Interviewer: The target is a HigA-family addiction module antidote protein from an unclassified Xanthomonadales bacterium, and the site is awkward. It is mostly greasy helix, with a few charged side chains and two short loops whose backbone polar groups are partly exposed. A binder has to cover the grease without leaving those polar groups unsatisfied. The binder is a nanobody, and both chains are numbered straight through from their first residue.

Target: MATINKQRPPVHPGDILAEEFLLPMHMSQYRLAKECQMSPRHVNELVKRLRAVTAPTALALGKFFGVDPQWWMNLQSHYELELARRSTVVAKKVARVKPFANAA

Starting nanobody: QVQLQESGGGLVQSGGSLRLSCAASRNDFSVALMGWYRQAPGNQRELVASITPNGLTGYVDSVKGRFTISRDIAENTVYLQMNSLNPEDTAVYYCKGSFVDSYGYHVYWGKGTQVTVSS

Structure prediction before any mutation:
């Protein structure tokens, strides 16, 4: 089992989809899949935080729920950046990047 | 900042009706997912009804057919019409709004309004 970060985990778009849309609306993953022209597996993977929201998915979810597709893309980009900031692997790679400097 | 203000609670006899209102202080509200939750003494807060910006609604089974959620985008207000009330509906009712912008995910709760249904 991977080391659990003691901070709250970053919010994934799938968390919002499940907790703020599907649960309150009593909407099944199967129904959402049908309505948004997605496979049930695709929806399940979003909810389980195993799949990113892409622009096509953001457009479908945005149209169905009546929210700006940018809403979903903002959640995804915020999640990815926060996850990367908490990654020791990414931190080590970024530590080797030097700021641009004038030519010597 | 979004502030939510509930009103319309009170005491009513079994079989009666009440209409709850939830007014928002800003037009960010028009893009929010809105809902009504309730909490009776000794219980967890539970969903009652929810509505998306485009009008898609959801209800808990115990209120389906008796309660109606609606919104007036021009007035930044969400309503809960409660008909055929029974004592099991007695609770503090809370309005909830949530939305996302470039700064993240935001959730707002009202302070609640008491609904008491006498037998």
């Amino acid at each position: 089992m991977a080391t659990i970060n003691k901070q709250r985990p970053p919010v994934h778009p799938g968390d919002i989809l499940a907790e703020e849309f599907l649960l309150p609306m009593h909407m099944s993953q199967y129904r959402l899949a049908k309505e948004c022209q997605m496979s049930p597996r695709h929806v399940n993977e979003l909810v389980k935080r195993l799949r990113a929201v892409t622009a096509p998915t953001a457009l479908a979810l945005g149209k169905f729920f009546g929210v700006d597709p940018q809403w979903w893309m903002n959640l995804q980009s915020h999640y990815e950046l926060e996850l990367a900031r908490r990654s020791t692997v990414v931190a080590k790679k970024v530590a080797r990047v030097k700021p641009f400097a004038n030519a010597a | 900042q979004v502030q939510l203000q509930e009103s319309g609670g009170g005491l009513v006899q079994s079989g009666g009706s009440l209409r709850l209102s939830c007014a928002a202080s800003r037009n960010d509200f028009s893009v929010a997912l809105m809902g009504w939750y309730r909490q009776a003494p000794g219980n967890q807060r539970e969903l009652v009804a929810s509505i998306t910006p485009n009008g898609l609604t959801g209800y808990v089974d115990s209120v389906k057919g008796r309660f109606t959620i609606s919104r007036d985008i021009a007035e930044n207000t969400v309503y809960l019409q409660m008909n055929s009330l029974n004592p099991e509906d007695t609770a503090v009712y809370y309005c909830k709004g949530s939305f996302v912008d470039s700064y993240g995910y935001h959730v707002y709760w009202g302070k609640g309004t008491q609904v008491t249904v006498s037998s």

Where does that nanobody begin?

Designer: With all three CDRs on the site. In CDR3, K96 forms a salt bridge with target E20, V100 sits against W71, N74 and L75, and Y105 covers I16 and L75 while hydrogen-bonding to E20. In CDR2, L56 covers M25 and F65, and P53 touches V67. In CDR1, L33 rests on E20. All of this is modelled: the structures and the verdicts we discuss come from computed interface scores, not from measured binding.

Interviewer: The first round combines three mutations: N54S and G58S in CDR2, and G104S in CDR3. Hypothetically, do they make this binder better or worse at binding the target?

Designer: Better, by prediction, so all three carry forward into the current lead. N54 only rests on target G66. S54 hydrogen-bonds to the backbone of F64 and F65, pairs backbone to backbone with F65, and packs against F65 too. G58 hardly reaches the target, whereas S58 hydrogen-bonds to the backbone of M25 and to H26. At 104, the binder's backbone now hydrogen-bonds to W71. My inference is that small hydroxyl side chains suit this exposed loop backbone, but the round can't say which serine matters most.

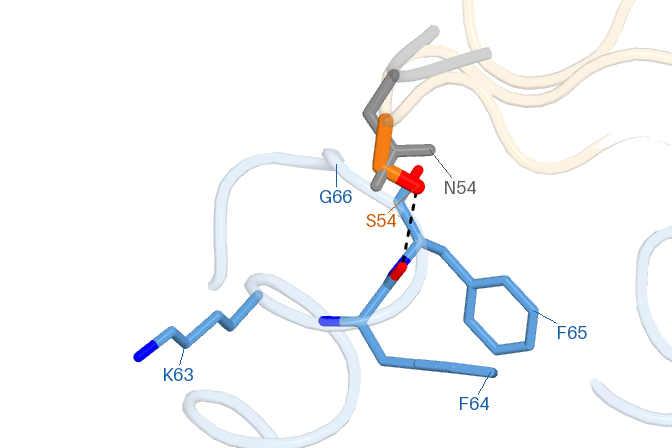
Close-up of N54S, with the old side chain in gray, the new one in orange, and target residues K63, F64, F65 and G66 in blue. The close-ups each come from a single predicted structure, whose polar contacts are dashed; the text goes by what most predictions agree on, which may be fewer bonds.

Interviewer: Next is L33N, in CDR1. In the current lead, L33 has shifted to lie on P24 and M25. Is the effect on binding increased, decreased or unchanged?

Designer: Increased, in the prediction, and N33 joins the current lead. The leucine makes only greasy contact with P24 and M25. The asparagine gives that up, hydrogen-bonds to the backbone of E20 and packs on F21. P53 also regains V67. A likely reason is that a polar side chain here can satisfy a backbone group that leucine cannot.

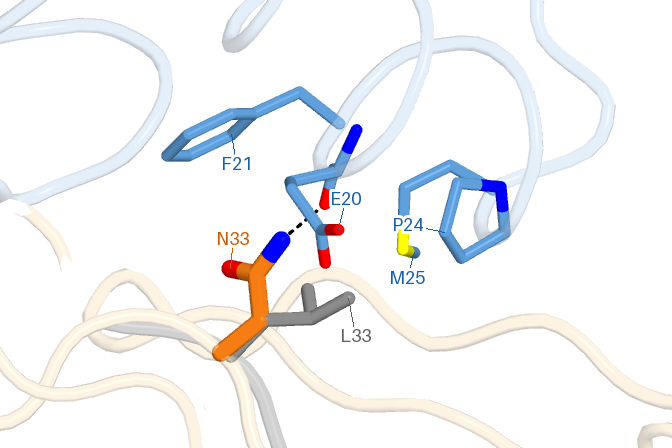
Close-up of L33N with target residues E20, F21, P24 and M25.

Interviewer: Next door in CDR1 is A32F. What is the expected outcome relative to the current lead?

Designer: Likely impaired, and severely. A32 is a small side chain that just grazes target V67. With phenylalanine there, the model no longer settles on a believable binding arrangement, so there are no new contacts to read. The simplest inference is size: a large aromatic ring may not fit where alanine does. The current lead keeps A32.

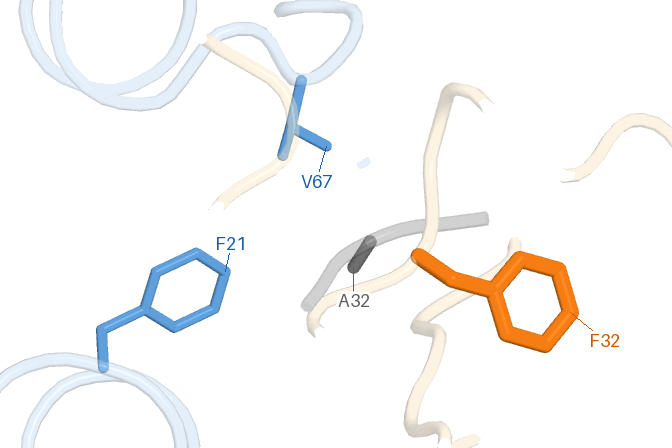
Close-up of A32F, the variant laid onto the earlier design's pose, with target residues F21 and V67.

Interviewer: Now a triple: N33S in CDR1, T52S in CDR2 and S102G in CDR3. What is the expected binding outcome?

Designer: Probably much diminished binding. In the current lead, N33 holds the E20 backbone and packs on F21, T52 packs on M25 and F65, and S102 offers a backbone hydrogen bond to N74. With all three changed, the predicted complex loses its definition. Each mutation trims a side chain, so lost contact is a plausible cause, but the round cannot assign blame. The current lead stands.

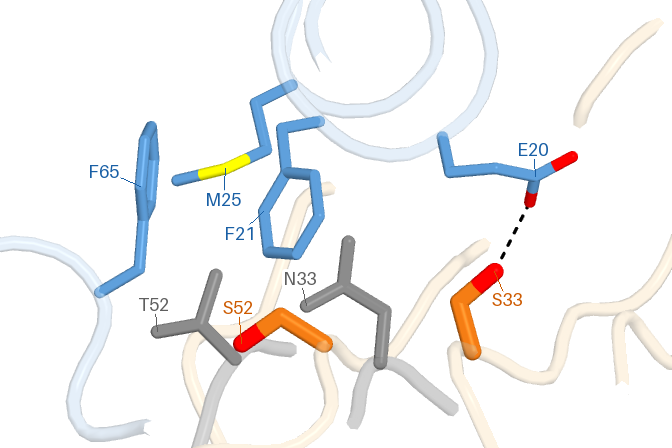
Close-up of N33S and T52S with target residues E20, F21, M25 and F65.

Interviewer: L56G, in CDR2. Affinity-enhancing, affinity-reducing or neutral?

Designer: Affinity-reducing by prediction, and strongly so. L56 lies across M25, F64 and F65, a greasy patch on the target. Glycine has no side chain to cover it and keeps only a faint touch on M25. The backbone hydrogen bond from S104 to W71 also drops out. Losing that hydrophobic cover is the likely reason, and L56 stays.

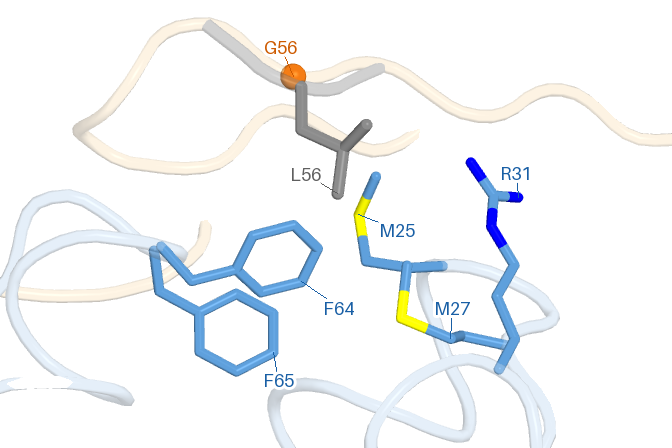
Close-up of L56G with target residues M25, M27, R31, F64 and F65.

Interviewer: P53A, also in CDR2. Hypothetically, better or worse?

Designer: Worse, according to the prediction, though not drastically. P53 touches both G66 and V67 on the target's loop. A53 keeps G66 but loses V67, and over in CDR3, Y103 lets go of H78. Alanine is smaller, so reduced greasy contact is a reasonable inference. The current lead keeps its proline.

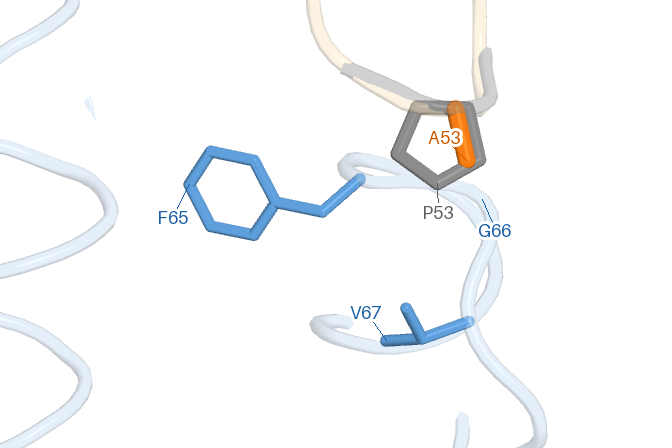
Close-up of P53A with target residues F65, G66 and V67.

Interviewer: Another triple: P53R and S54N in CDR2, with Y103F in CDR3. How would you classify the effect on binding?

Designer: Decreased, by a large predicted margin. R53 only brushes G66 and loses V67. N54 rests on G66 but gives up S54's hydrogen bonds to F64 and F65. F103 still packs on N74 but no longer on H78. Swapping a compact greasy proline for a long charged arginine looks unhelpful beside V67, yet three changes arrive together, so the share of each is unknown. None is adopted.

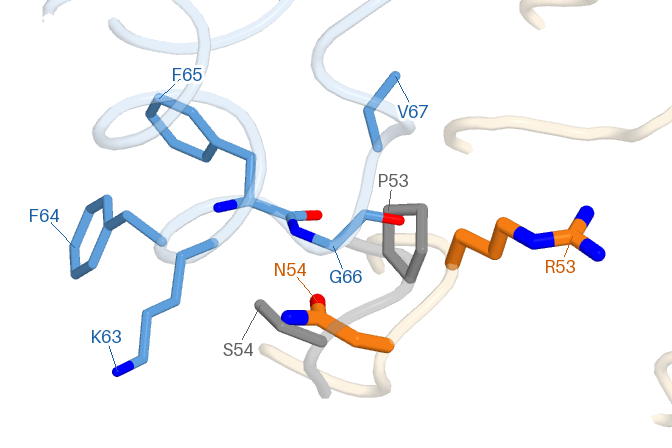
Close-up of S54N and P53R with target residues K63, F64, F65, G66 and V67.

Interviewer: N33D in CDR1, together with S54Q and Y59R in CDR2. What do you expect against the current lead?

Designer: Likely impaired, again by a wide margin. N33 and S54 both hydrogen-bond to target backbone, at E20 and at F64 and F65, while Y59 only skims H26. With the three mutations, the model finds no trustworthy placement. One possible factor is charge, since D33 puts a negative group near the negative E20. That remains a suspicion, because nothing here separates it from the other two. The current lead is unchanged.

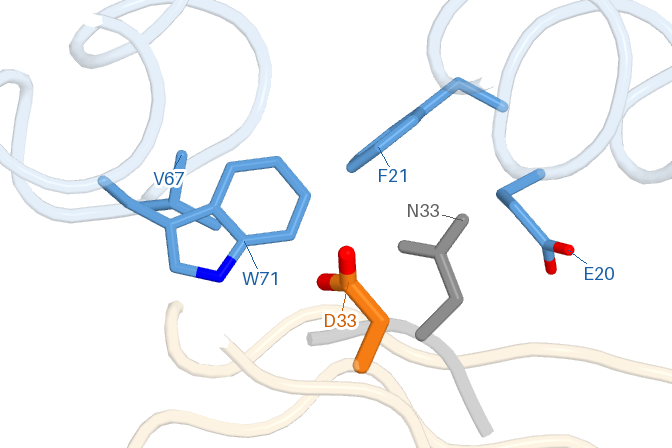
Close-up of N33D with target residues E20, F21, V67 and W71.

Interviewer: V100A, in CDR3. What is the expected binding outcome?

Designer: Probably diminished binding, to a moderate degree. The contact list hardly shows why: V100 packs on W71 and so does A100, while S98 even picks up a hydrogen bond to E20. I infer that the smaller alanine covers less of the tryptophan's greasy surface. V100 stays in the current lead.

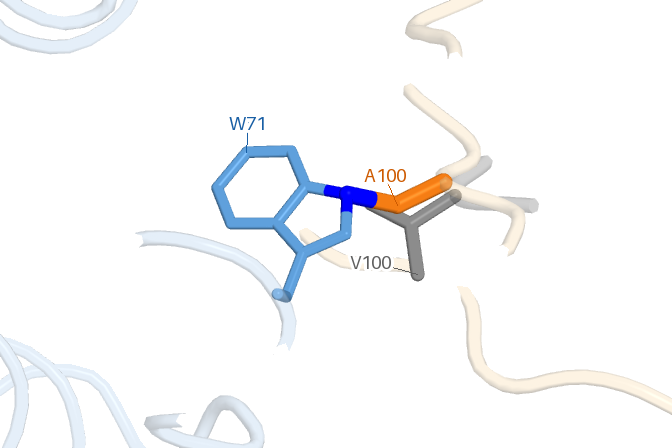
Close-up of V100A with target residue W71.

Interviewer: Y105M, further along CDR3. Enhancing, reducing or neutral?

Designer: Neutral in the prediction. Y105 packs on I16, E20 and W71. M105 holds all three and adds F21, and S98 gains a hydrogen bond to E20. Both side chains are large and can cover greasy surface, which may be why they come out level. With no predicted gain, the current lead keeps tyrosine.

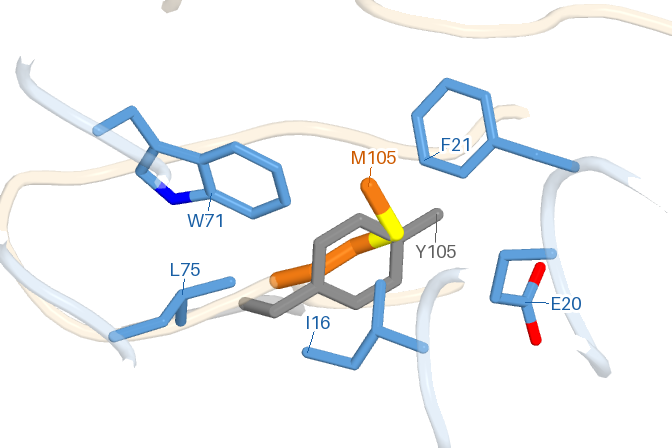
Close-up of Y105M with target residues I16, E20, F21, W71 and L75.

Interviewer: T57D and S58E in CDR2, plus S98W in CDR3. Hypothetically, does this trio help or hurt?

Designer: It hurts; the predicted binding is far worse. S58 hydrogen-bonds to the backbone of M25 and to H26, while T57 and S98 make only glancing contact with M25 and E20. After the change, no dependable interface remains in the model. Two acids and a bulky tryptophan enter at once, so either charge or size could be responsible. All three are dropped.

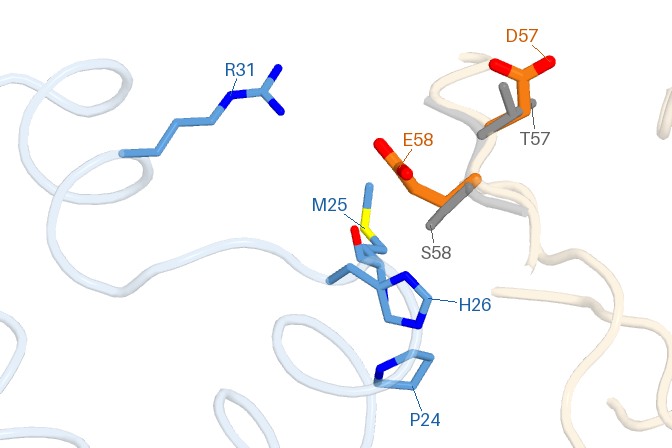
Close-up of S58E and T57D with target residues P24, M25, H26 and R31.

Interviewer: S104V, in CDR3. Is binding increased, decreased or unchanged?

Designer: Unchanged, as far as the prediction can tell. The backbone of S104 hydrogen-bonds to W71. In the valine version that bond is missing and only a light touch on W71 is left. So that one bond seems to carry little weight by itself. The serine remains in the current lead.

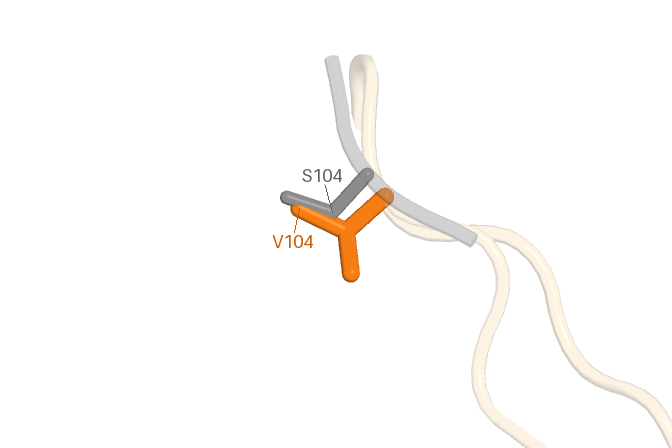
Close-up of S104V, with no target residue close enough to be drawn.

Interviewer: Back to CDR1 for N33T, on its own. What is the expected outcome relative to the current lead?

Designer: Likely impaired, by a clear but not extreme margin. T33 still hydrogen-bonds to the E20 backbone, as N33 does, but it no longer packs on F21. S104's bond to W71 also disappears, though S104V suggests that loss alone costs little. The inference is that position 33 needs polarity and also enough reach to touch F21. N33 stays.

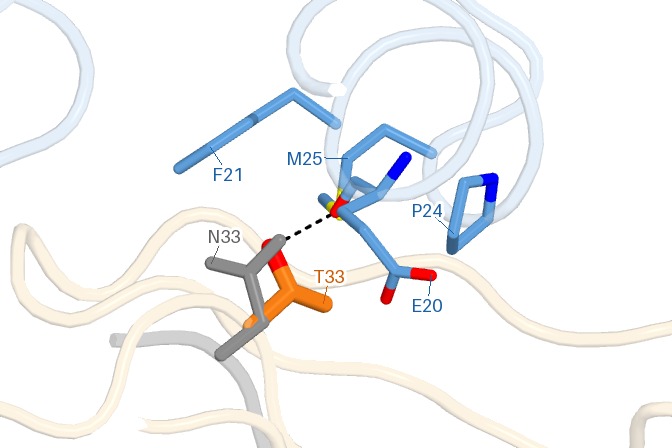
Close-up of N33T with target residues E20, F21, P24 and M25.

Interviewer: T52Y, in CDR2. What is the expected binding outcome?

Designer: Probably much diminished binding. T52 is a modest side chain packed against M25 and F65. Put tyrosine there and the modelled complex has no reliable geometry. Size is the likeliest explanation: the ring may be too big for a spot that threonine already fills. The current lead keeps T52.

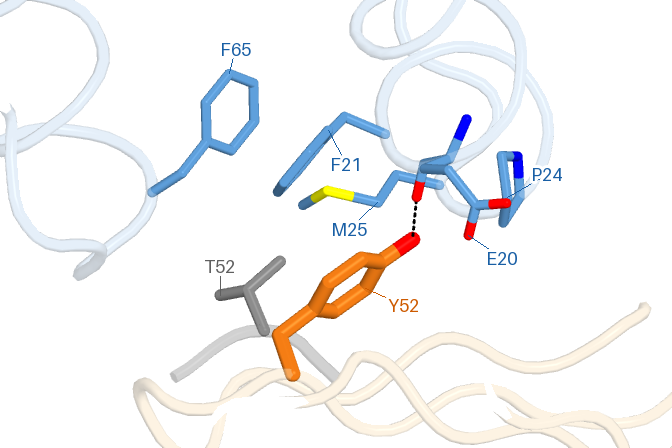
Close-up of T52Y with target residues E20, F21, P24, M25 and F65.

Interviewer: S54Y, two positions along. How do you classify it?

Designer: Affinity-reducing by prediction, and heavily. S54 hydrogen-bonds to the backbone of F64 and F65 and lies close against F65. With tyrosine, the model can't place the binder with any assurance. A bulky ring probably cannot take the place of a small hydroxyl side chain so close to the target. S54 is retained.

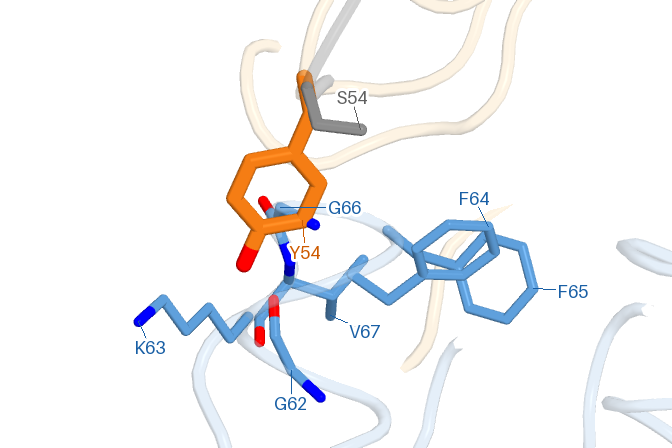
Close-up of S54Y, the variant laid onto the earlier design's pose, with target residues G62, K63, F64, F65, G66 and V67.

Interviewer: A triple across two loops: L56W in CDR2, with K96Y and Y105M in CDR3. Hypothetically, better or worse?

Designer: Much worse, in the prediction. L56 covers M25, F64 and F65, K96 has its salt bridge with E20, and Y105 packs on I16, E20 and W71. None of that survives as a credible interface. Y105M alone is neutral, so suspicion moves to the other two. K96Y removes the positive charge facing E20, and L56W adds bulk, but the round does not tell them apart. The current lead holds.

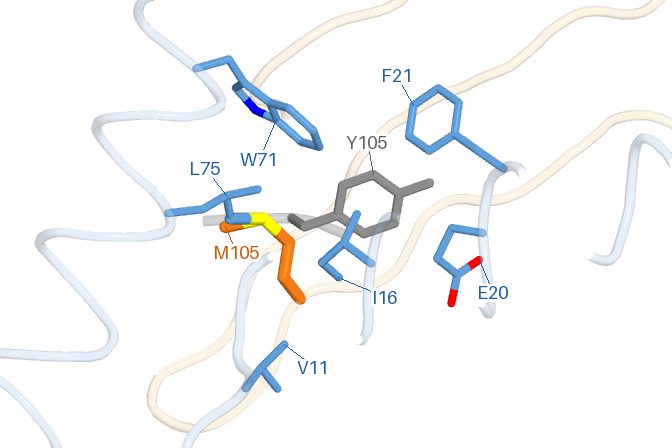
Close-up of Y105M with target residues V11, I16, E20, F21, W71 and L75.

Interviewer: S102R, in CDR3. What does it do to binding?

Designer: Its effect is classed as unchanged in the prediction. S102 meets the target through its backbone, which hydrogen-bonds to N74, and R102 makes the same bond. The side chain therefore seems to matter little here, even when it becomes long and charged. The current lead keeps serine.

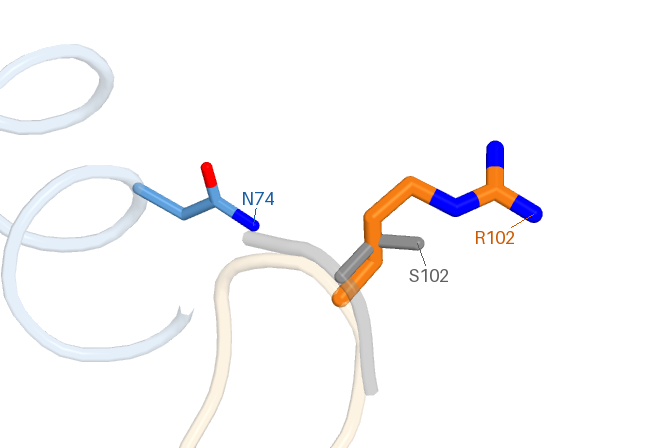
Close-up of S102R with target residue N74.

Interviewer: Y103D, right beside it. What is the expected outcome against the current lead?

Designer: Likely impaired, and badly. Y103 packs on N74 and H78. D103 loses N74 and scarcely reaches H78, and S104's bond to W71 goes as well. A small charged side chain cannot supply the broad contact of an aromatic ring, which is the probable reason. Y103 stays.

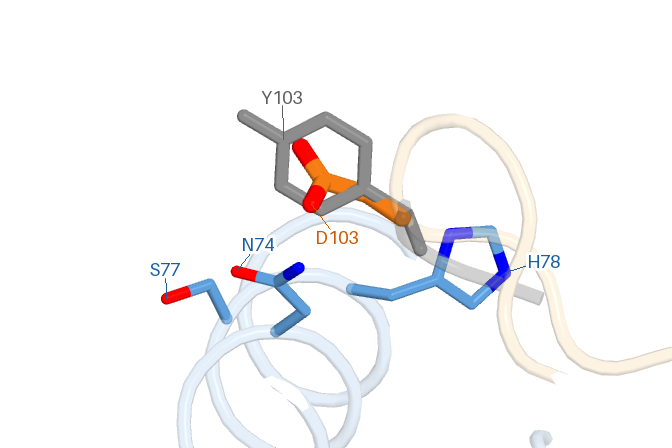
Close-up of Y103D with target residues N74, S77 and H78.

Interviewer: V31P, in CDR1. What is the expected binding outcome?

Designer: Probably improved binding, so P31 enters the current lead. The contacts don't explain it, as neither V31 nor P31 has a lasting contact with the target. Proline does stiffen a backbone, so a steadier CDR1 is conceivable, but that is a guess.

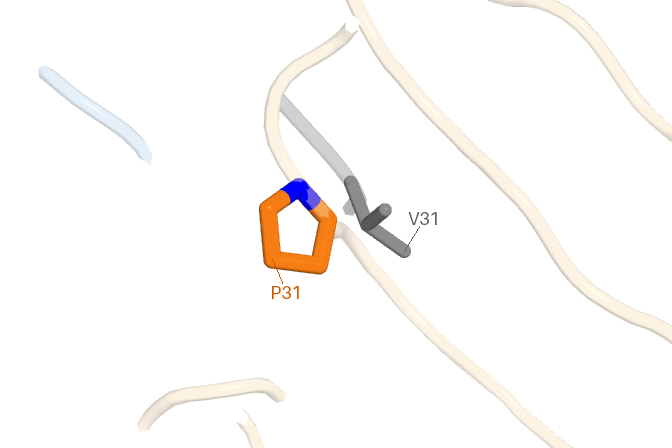
Close-up of V31P, with no target residue close enough to be drawn.

Interviewer: So which design comes out best overall?

Designer: The one carrying V31P, L33N, N54S, G58S and G104S together. It is predicted to bind far better than the starting nanobody, with a confidently modelled interface. Whether it truly binds is unknown.

Final nanobody: QVQLQESGGGLVQSGGSLRLSCAASRNDFSPANMGWYRQAPGNQRELVASITPSGLTSYVDSVKGRFTISRDIAENTVYLQMNSLNPEDTAVYYCKGSFVDSYSYHVYWGKGTQVTVSS

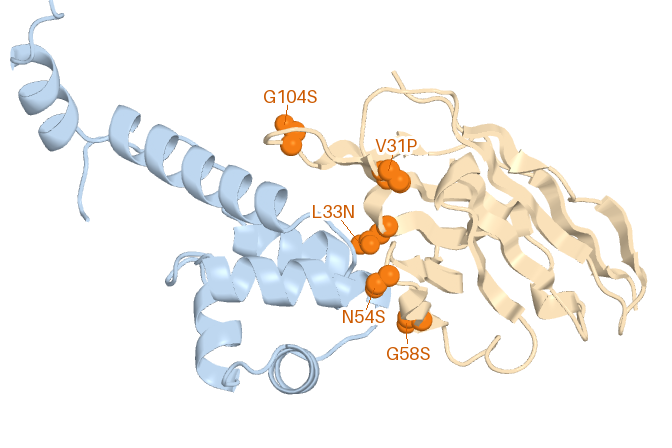
The whole final complex, with the target in pale blue, the binder in pale orange, and the side chains that differ from the start as orange spheres.

Interviewer: What, then, does this target want from a binder?

Designer: The predictions favor a compact CDR2 with a greasy anchor. L56 should stay large and hydrophobic over M25, F64 and F65, since glycine costs a great deal. P53 suits G66 and V67 better than alanine does. Positions 52 and 54 favor small side chains that can sit close, and tyrosine fails badly at either. S54, like S58, also hydrogen-bonds to exposed target backbone.

In CDR1, position 33 favors asparagine, which combines a hydrogen bond to the E20 backbone with contact on F21. Leucine and threonine each predict worse. Position 32 should stay small.

In CDR3, V100 is preferred over alanine against W71, and Y103 should remain aromatic rather than acidic near N74 and H78. Position 105 accepts tyrosine or methionine, so broad greasy cover seems to be enough. Positions 102 and 104 are forgiving: arginine and valine, respectively, are tolerated there. K96 makes sense opposite E20, but it is only ever changed alongside other residues, so its importance is inferred.

What to avoid is bulk where the fit is tight, and the loss of greasy cover. Acids near E20 or in CDR2 look risky as well, though those at 33, 57 and 58 are only seen in combinations. And V31P is a reminder that a predicted gain can come from a residue that has no steady contact with the target.